# Editing a minibinder against a DUF768 domain-containing protein

The target was a DUF768 domain-containing protein.

Target sequence: MAPAFSSQSEDVDVLAGAIYTWCAERNIKLRSQQGLSIASIAIDLYHAGHQTQDDLLMALHECELH

Starting binder sequence: EFKEKKVREIIELGEQISRYKEIIEMGGSSPRAILTAGVVEMIVRDVLEAPEEQSEEELVALVNWLRNAASTLKKVAEEVLKALAQ

Modelled complex:
């Protein structure tokens, strides 16, 4: 196994895109308690299999309904 | 002042998390921990670009969030170091 080691993972870019988009739609600062909570949830959802920005964002919207 | 203290705590925690991330990456397995560390680094960088725009409440929330993340990542990094020592 010889992974191409880089300092920035594509996974983080997908997470960032979904998190920032979710926050921007609601005019919420990422650095707020609500934004930090969404970041934590997004990490869990990504690990659970939601690994495109669109899928992750859709899953985040479904969590909000609860 | 209070905000300066919290900003210093954020810097310290961000540095700890980056060190843990480097260790975890050496192990090559622990994708959730690497994702968590990456998201943490992104948020810390964003805050440090404009720390004066943060309220005291926001800085406290971030410090608490970072402490939880650092604790988790420290445990993962320790497990990686044990595995590499074999």
């Amino acid at each position: 196994m010889a992974p191409a080691f880089s300092s920035q993972s594509e996974d983080v870019d997908v997470l960032a895109g979904a998190i920032y988009t979710w926050c921007a739609e609601r005019n919420i600062k990422l650095r707020s308690q609500q934004g930090l909570s969404i970041a934590s949830i997004a990490i869990d959802l990504y690990h659970a299999g939601h690994q495109t920005q669109d899928d992750l964002l859709m899953a985040l919207h479904e969590c909000e309904l609860h | 002042e209070f905000k300066e203290k919290k900003v210093r705590e954020i810097i310290e925690l961000g540095e700890q998390i980056s060190r843990y991330k480097e260790i975890i990456e050496m192990g090559g397995s622990s994708p959730r921990a690497i994702l968590t560390a990456g998201v943490v680094e992104m948020i810390v960088r964003d805050v440090l670009e404009a720390p004066e725009e943060q309220s005291e409440e926001e800085l406290v929330a971030l410090v608490n969030w970072l402490r939880n993340a650092a604790s988790t990542l420290k445990k993962v990094a320790e497990e990686v170091l044990k595995a590499l020592a074999q």

All structures and effects on binding described here are a model's predictions, presumably reasonable but never measured.

## Round 1: Arg32Thr

Arg32Thr was predicted to be damaging relative to the starting design, which remained the template, meaning the best design so far. On the binder's second helix, Arg32 had formed a salt bridge with target Asp44 and rested against target His47. Threonine is short and uncharged, so it probably could not replace that pairing, though the variant could not be placed reliably on the target.

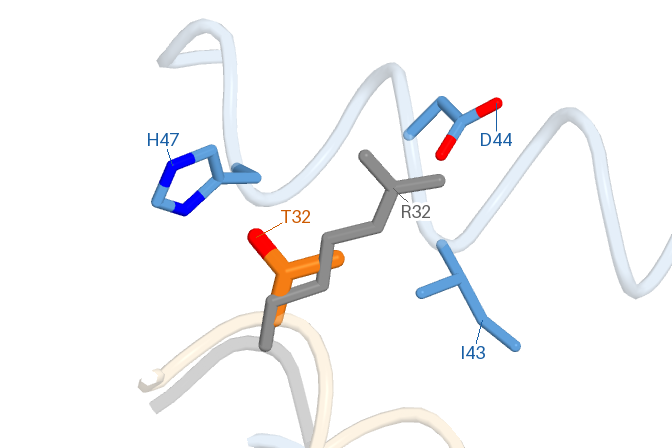
Arg32Thr is shown near target Ile43, Asp44 and His47, with the old side chain in gray, the new one in orange and target residues in blue. Only one of the repeated predictions is pictured each time, with dashes for its possible hydrogen bonds; a bond that most other predictions lack is treated as absent in the text.

## Round 2: Met42Leu + Glu58His

The prediction for Met42Leu + Glu58His was damaging. Binder Met42, on helix 2, had lain against target Ala16 and Tyr20, while binder Glu58, on helix 3, paired with target Lys29. No dependable binding geometry emerged. Losing methionine's flexible reach, glutamate's charge or both could have been responsible.

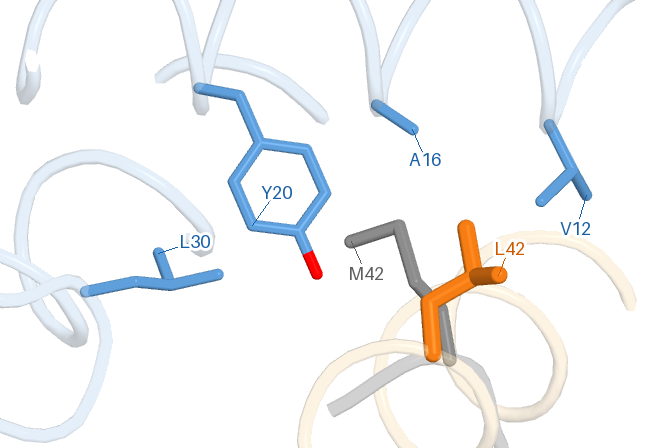
Met42Leu is shown with target Val12, Ala16, Tyr20 and Leu30.

## Round 3: Thr36Trp + Val39Met

Together, Thr36Trp + Val39Met were predicted to be damaging. On binder helix 2, Thr36 had only grazed target Ile43, whereas Val39 sat against target Leu15 and Ile43. Both replacements were larger and may have crowded this hydrophobic surface, but the modelled complex was too uncertain to confirm it.

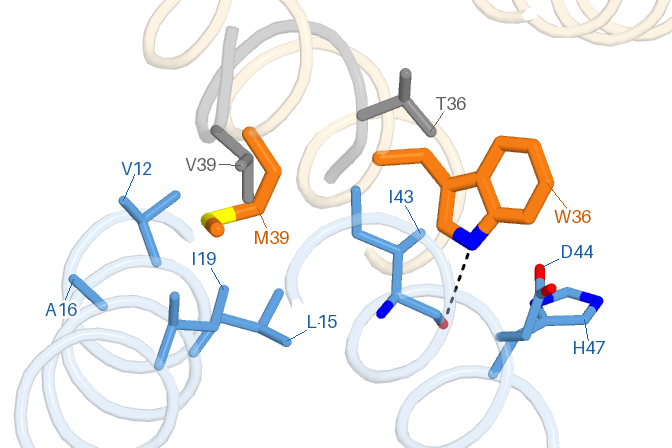
Thr36Trp + Val39Met appear among target residues including Leu15, Ile19, Ile43 and His47.

## Round 4: Leu35Tyr

Leu35Tyr was predicted to be advantageous and entered the template. Leucine at this helix 2 position had touched target Asp11, Leu15 and Tyr46. Tyrosine kept those neighbors and also reached target His47. An aromatic ring with a polar tip plausibly suited a patch that mixes hydrophobic, aromatic and charged side chains.

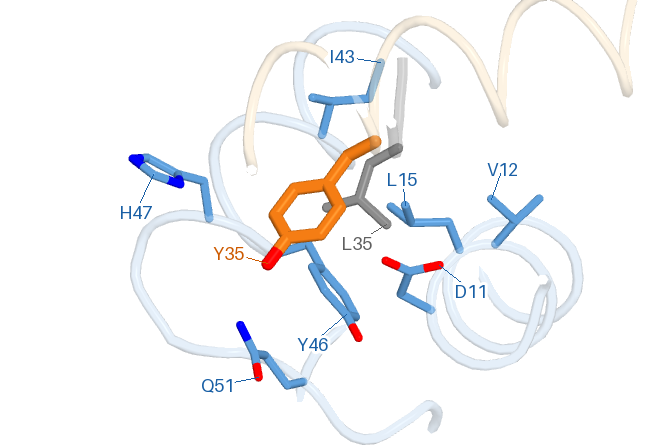
Leu35Tyr is shown with target residues including Asp11, Leu15, Tyr46 and His47.

## Round 5: Tyr35Asn

Tyr35Asn was computed to be severely damaging, so tyrosine stayed. Its ring had spanned target Asp11, Leu15, Tyr46 and His47, and without it the binder found no convincing placement. Asparagine is smaller and more polar than either leucine or tyrosine, suggesting that this position needed substantial nonpolar surface.

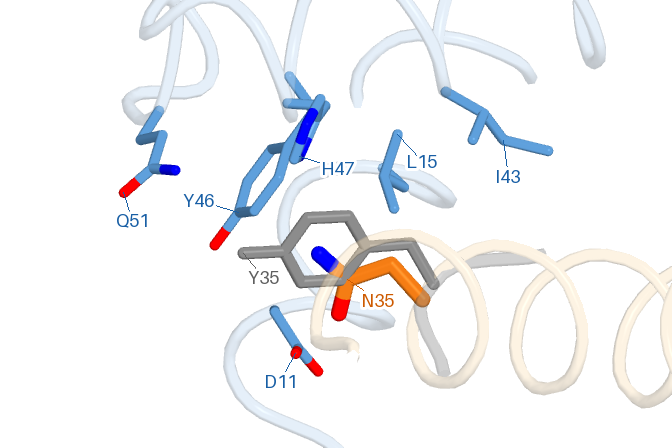
Tyr35Asn is overlaid on the template's pose near target Asp11, Leu15, Tyr46 and His47.

## Round 6: Gln54Ala + Leu62Val

Gln54Ala + Leu62Val came out as advantageous in the prediction, and both edits were carried forward. In a binder loop, Gln54 had leaned on and hydrogen-bonded to target Arg31, which alanine hardly reached. On helix 3, Val62 retained leucine's contact with target Leu36 and added target Arg31.

Elsewhere, binder Arg32 gained contact with target Ile43, and binder Met42 with target Ile19 and Leu30. Binder Glu58 lost its salt bridge to target Lys29, and binder Ala61 its packing against target Gln33. Smaller side chains may have let the helices settle differently, although neither edit could be credited alone.

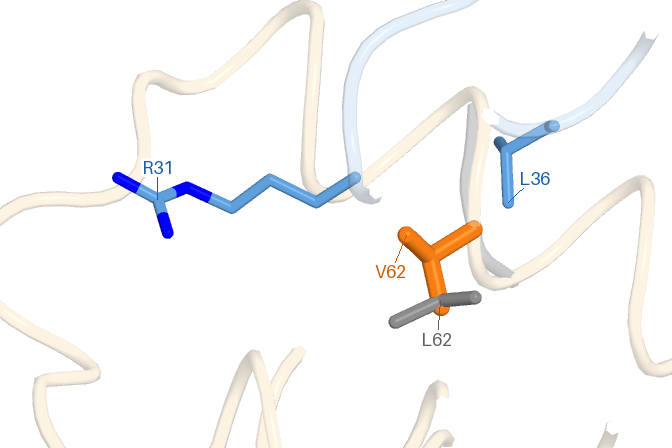
Leu62Val is shown beside target Arg31 and Leu36.

## Round 7: Ile43Leu + Ala54Tyr

Ile43Leu + Ala54Tyr was predicted to be strongly damaging. The binder's Ile43, on helix 2, had nestled against target Leu30 and Leu36, while its Ala54 skimmed target Arg31. The variant had no trustworthy bound arrangement. Altered branching in the helix or added bulk in the loop might each have spoiled the fit.

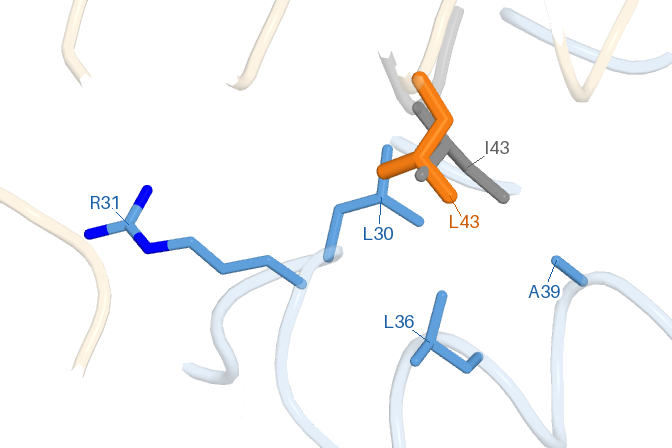
Ile43Leu is laid onto the template's pose near target Leu30, Arg31, Leu36 and Ala39.

## Round 8: Thr36Ile + Trp65Gln

The model rated Thr36Ile + Trp65Gln severely damaging. Binder Thr36 had touched target Ile43. Trp65, on binder helix 3, had covered target Leu36 and Ile43 while hydrogen-bonding to target Ser40 and the Leu36 backbone. Glutamine can form hydrogen bonds but lacks a broad ring, a plausible cause of the loss. However, the complex was uncertain, and Thr36Ile may also have contributed.

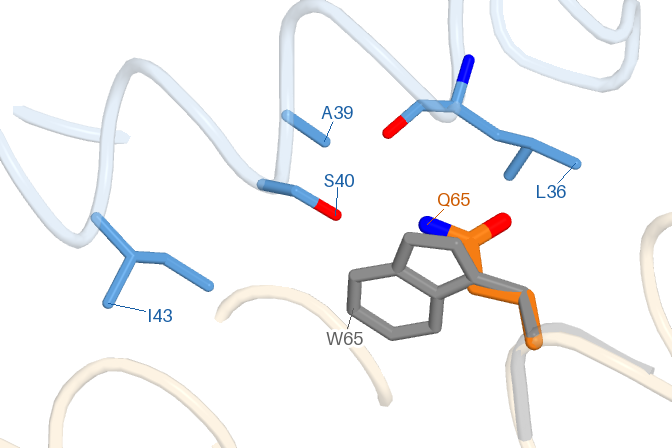
Trp65Gln is superimposed on the template's pose with target Leu36, Ala39, Ser40 and Ile43.

## Round 9: Arg32Asn

Arg32Asn was predicted to be damaging. Asparagine still touched target His47 but gave up arginine's salt bridge with target Asp44 and its contact with target Ile43. Taken with the earlier threonine variant, this suggested that the position benefited from a long, positively charged side chain.

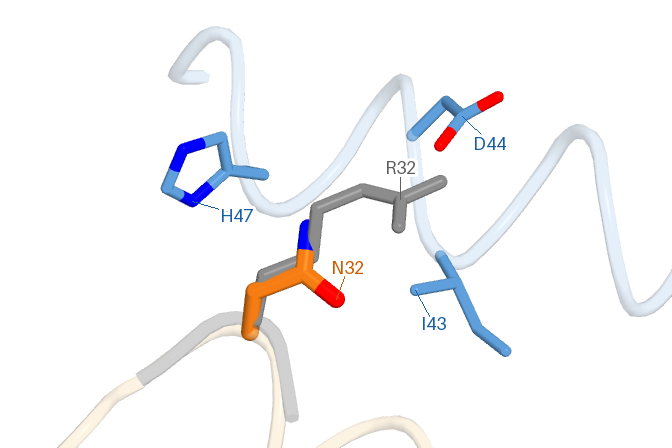
Arg32Asn is shown with target Ile43, Asp44 and His47.

## Round 10: Glu58Trp

Glu58Trp was highly damaging in the prediction. In the template, binder Glu58 lay against target Arg31 and formed a salt bridge with it. Tryptophan touched target Arg31 and Ser32 and hydrogen-bonded to the latter's backbone, while binder Asp46 and Ala50 gained backbone hydrogen bonds with target Arg31.

These additions apparently did not repay the losses. The salt bridge from position 58 disappeared, binder Met42 and Asp46 left target Leu30, and binder Arg32 left target Ile43.

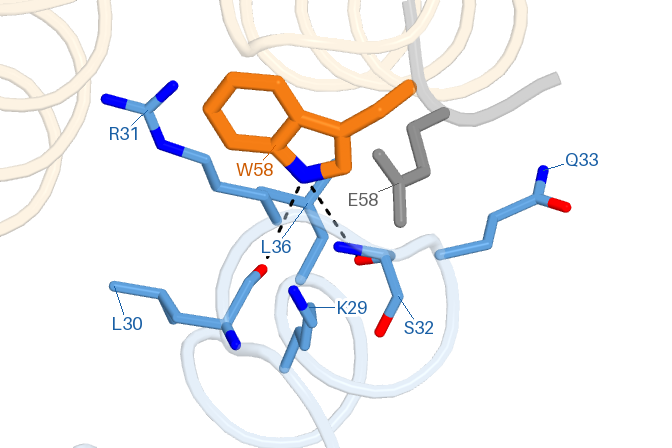
Glu58Trp appears with target residues including Lys29, Leu30, Arg31 and Ser32.

## Round 11: Asp46Trp

Asp46Trp was predicted to be severely damaging. At this helix 2 position, tryptophan preserved contact with target Leu30 but lost the salt bridge to target Arg31. Although binder Glu53 gained a backbone hydrogen bond with that arginine, binder Met42 parted from target Ile19 and Tyr20, and binder Arg32 from target Ile43. The bulky ring probably disturbed packing along the helix.

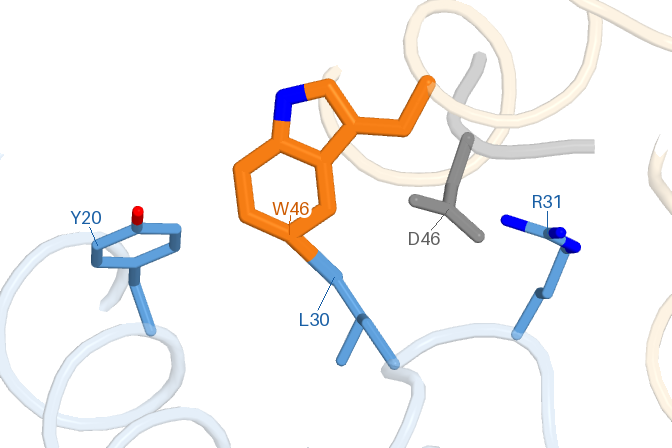
Asp46Trp is shown beside target Tyr20, Leu30 and Arg31.

## Round 12: Ile43Leu + Glu58Asp

The computed effect of Ile43Leu + Glu58Asp was strongly damaging. Binder Leu43 kept isoleucine's contacts with target Leu30 and Leu36 and added target Arg31. Binder Asp58 still touched that arginine but no longer formed a salt bridge, perhaps because aspartate is a carbon shorter than glutamate. The blame could not be assigned, especially as Ile43Leu had also featured in round 7.

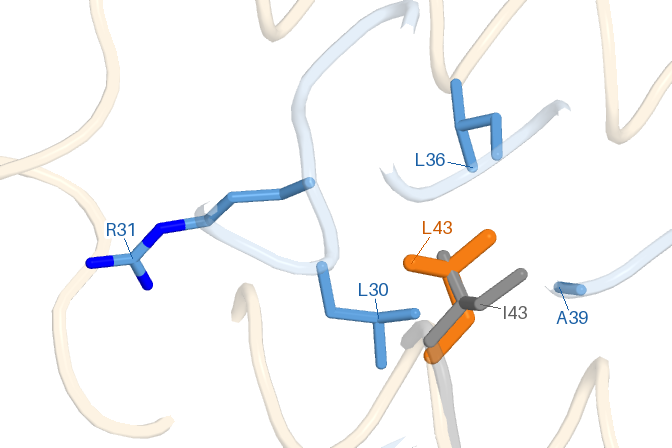
Ile43Leu is shown with target Leu30, Arg31, Leu36 and Ala39.

## Round 13: Glu1Ser

Glu1Ser was predicted to be advantageous and joined the template. Neither glutamate nor serine at the binder's N-terminus made lasting contact with the target, so the contacts did not explain the gain.

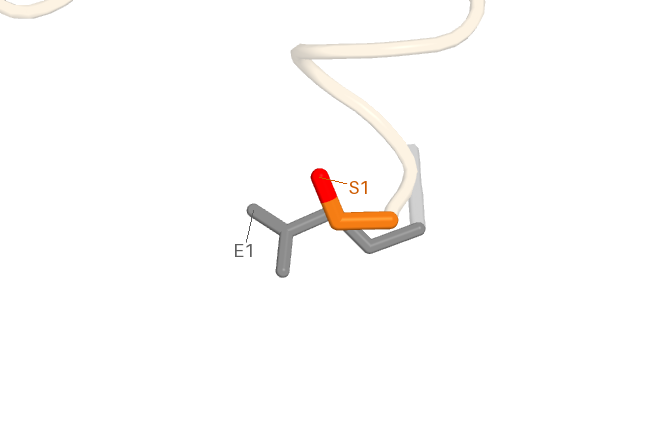
Glu1Ser is shown with no target residue close enough to draw.

## Round 14: Ile34Leu

Ile34Leu was predicted to be tolerated, with essentially no change, and was not adopted. On binder helix 2, isoleucine had only brushed target Val12, and leucine made no persistent contact. Exchanging similar hydrophobic residues at the interface's edge presumably put little at stake.

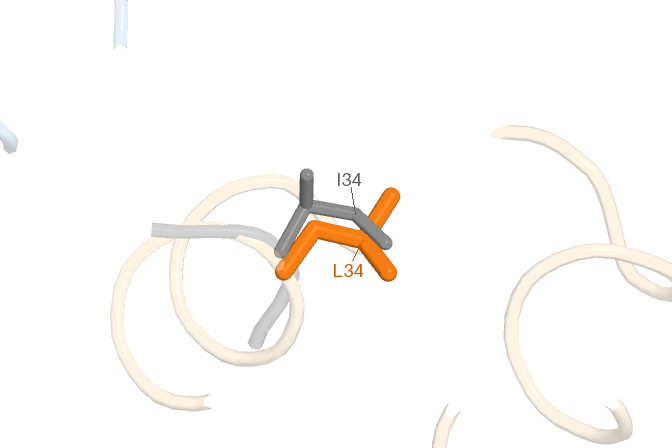
Ile34Leu is shown without target residues, none being within drawing range.

## Round 15: Glu58Leu

Modelling marked Glu58Leu as severely damaging. Leucine could not reproduce glutamate's salt bridge to target Arg31, and the binder's placement became unreliable. Alongside the tryptophan and aspartate variants, this single edit suggested that position 58 needed a negative charge with enough reach.

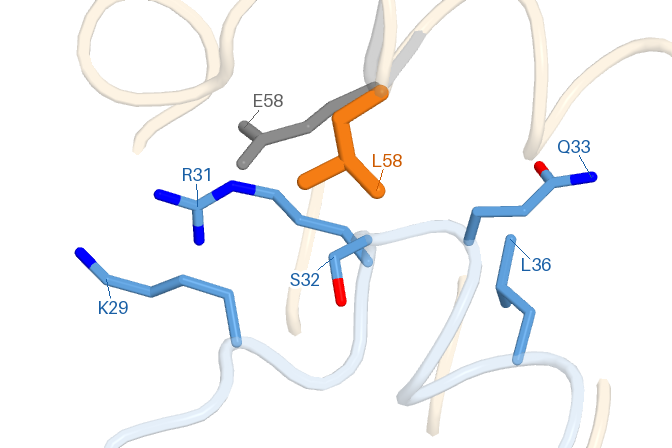
Glu58Leu is overlaid on the template's pose near target Lys29, Arg31, Ser32, Gln33 and Leu36.

## Round 16: Val40Ala

Val40Ala was predicted to be advantageous and was kept in the template. Neither residue at this helix 2 position engaged the target consistently. Further along, however, binder Asp46 gained a hydrogen bond to target Tyr20, while binder Val47 lost contact with target Arg31. The benefit may have been indirect, with the small, helix-favoring alanine adjusting how the helix sat.

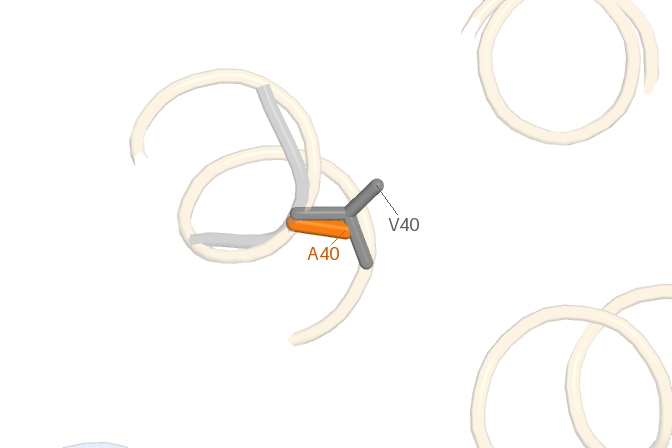
Val40Ala is shown with no target residue near enough to include.

## Round 17: Asp46His

Asp46His was tolerated in the prediction, roughly matching the template, which kept aspartate. Histidine preserved the hydrogen bond to target Tyr20 and contact with target Leu30, but lost the packing against Tyr20 and the salt bridge to target Arg31. Binder Ile43 also slipped away from target Leu30. Negative charge thus seemed dispensable here, making bulk the likelier problem with tryptophan in round 11.

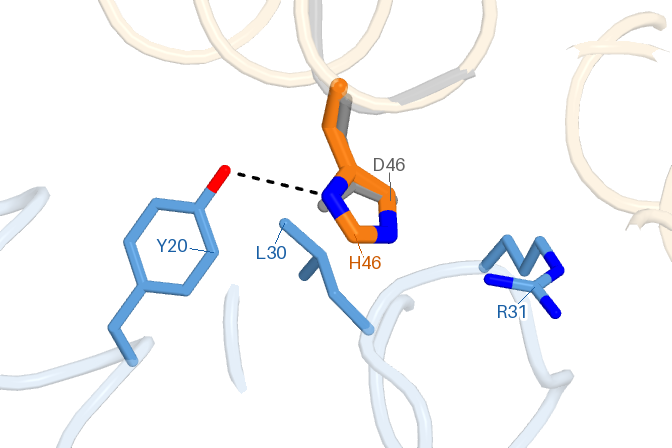
Asp46His is shown with target Tyr20, Leu30 and Arg31.

## Round 18: Ala61Tyr

Ala61Tyr was predicted to be tolerated but neutral, and the template stood. On binder helix 3, alanine had made only glancing contact with target Arg31, Gln33 and Leu36. Tyrosine rested against target Gln33 and hydrogen-bonded to it. Such polar contacts compete with water, which may explain why they brought no clear benefit.

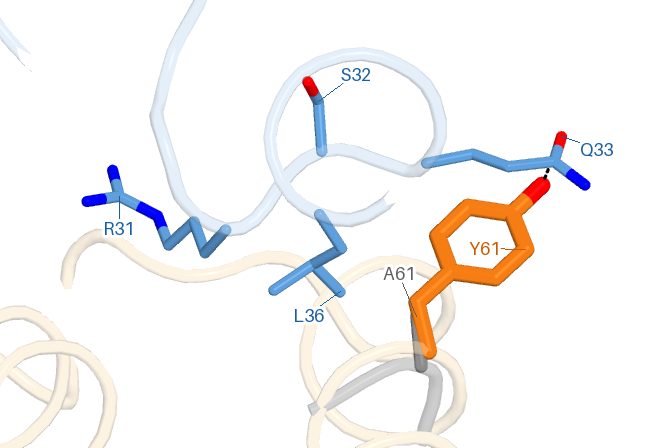
Ala61Tyr appears beside target Arg31, Ser32, Gln33 and Leu36.

## Round 19: Lys21Arg

The model found Lys21Arg tolerated, with no appreciable difference, and lysine was retained. On binder helix 1, it had scarcely reached target Ser6, and arginine found no stable partner. The edit conserved charge at a position that apparently contributed little to the interface.

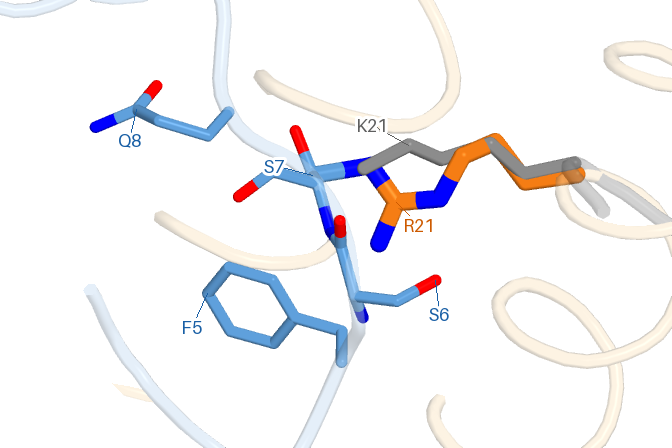
Lys21Arg is shown near target Phe5, Ser6, Ser7 and Gln8.

## The final design

The best design in the series was the template from round 16, carrying Glu1Ser + Leu35Tyr + Val40Ala + Gln54Ala + Leu62Val. It ranked far above the starting design in the predictions, and its interface was modelled with confidence.

Final binder sequence: SFKEKKVREIIELGEQISRYKEIIEMGGSSPRAIYTAGVAEMIVRDVLEAPEEASEEELVAVVNWLRNAASTLKKVAEEVLKALAQ

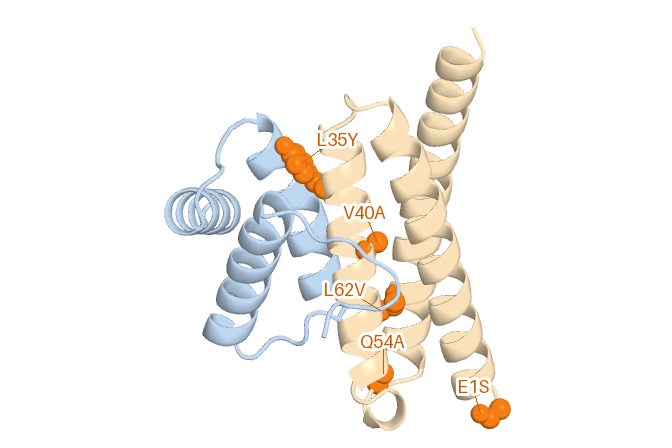
The final complex is shown with the target in pale blue, the binder in pale orange and side chains that differ from the start as orange spheres.

## What this target wants from a binder

The predictions favored a hydrophobic center supplied by binder helices 2 and 3. Compact Val39 met target Leu15, Ile19 and Ile43, flexible Met42 met target Ala16, Ile19, Tyr20 and Leu30, and the binder's branched Ile43 and Val62 gathered around target Leu36. Binder Trp65 combined a broad ring with a hydrogen bond to target Ser40. These positions were edited only in pairs, so their individual preferences remain tentative.

Single edits gave clearer guidance. The predictions favored a large aromatic tyrosine at binder position 35, reaching target Tyr46 and His47, a long positive arginine at 32, facing target Asp44, and glutamate at 58, facing target Arg31. Position 46 accepted aspartate or histidine, both polar partners for target Tyr20. Away from direct contact, alanine was preferred at 40 and serine at 1.

The predictions argued against short polar residues at binder positions 32 and 35, uncharged replacements at 58 and tryptophan's bulk at 46. Less directly, they cautioned against enlarging 36 and 39 together, putting leucine at 43 or removing the ring at 65. Overall, they favored preserving the central packing and the salt bridges from positions 32 and 58 over adding contacts at their expense.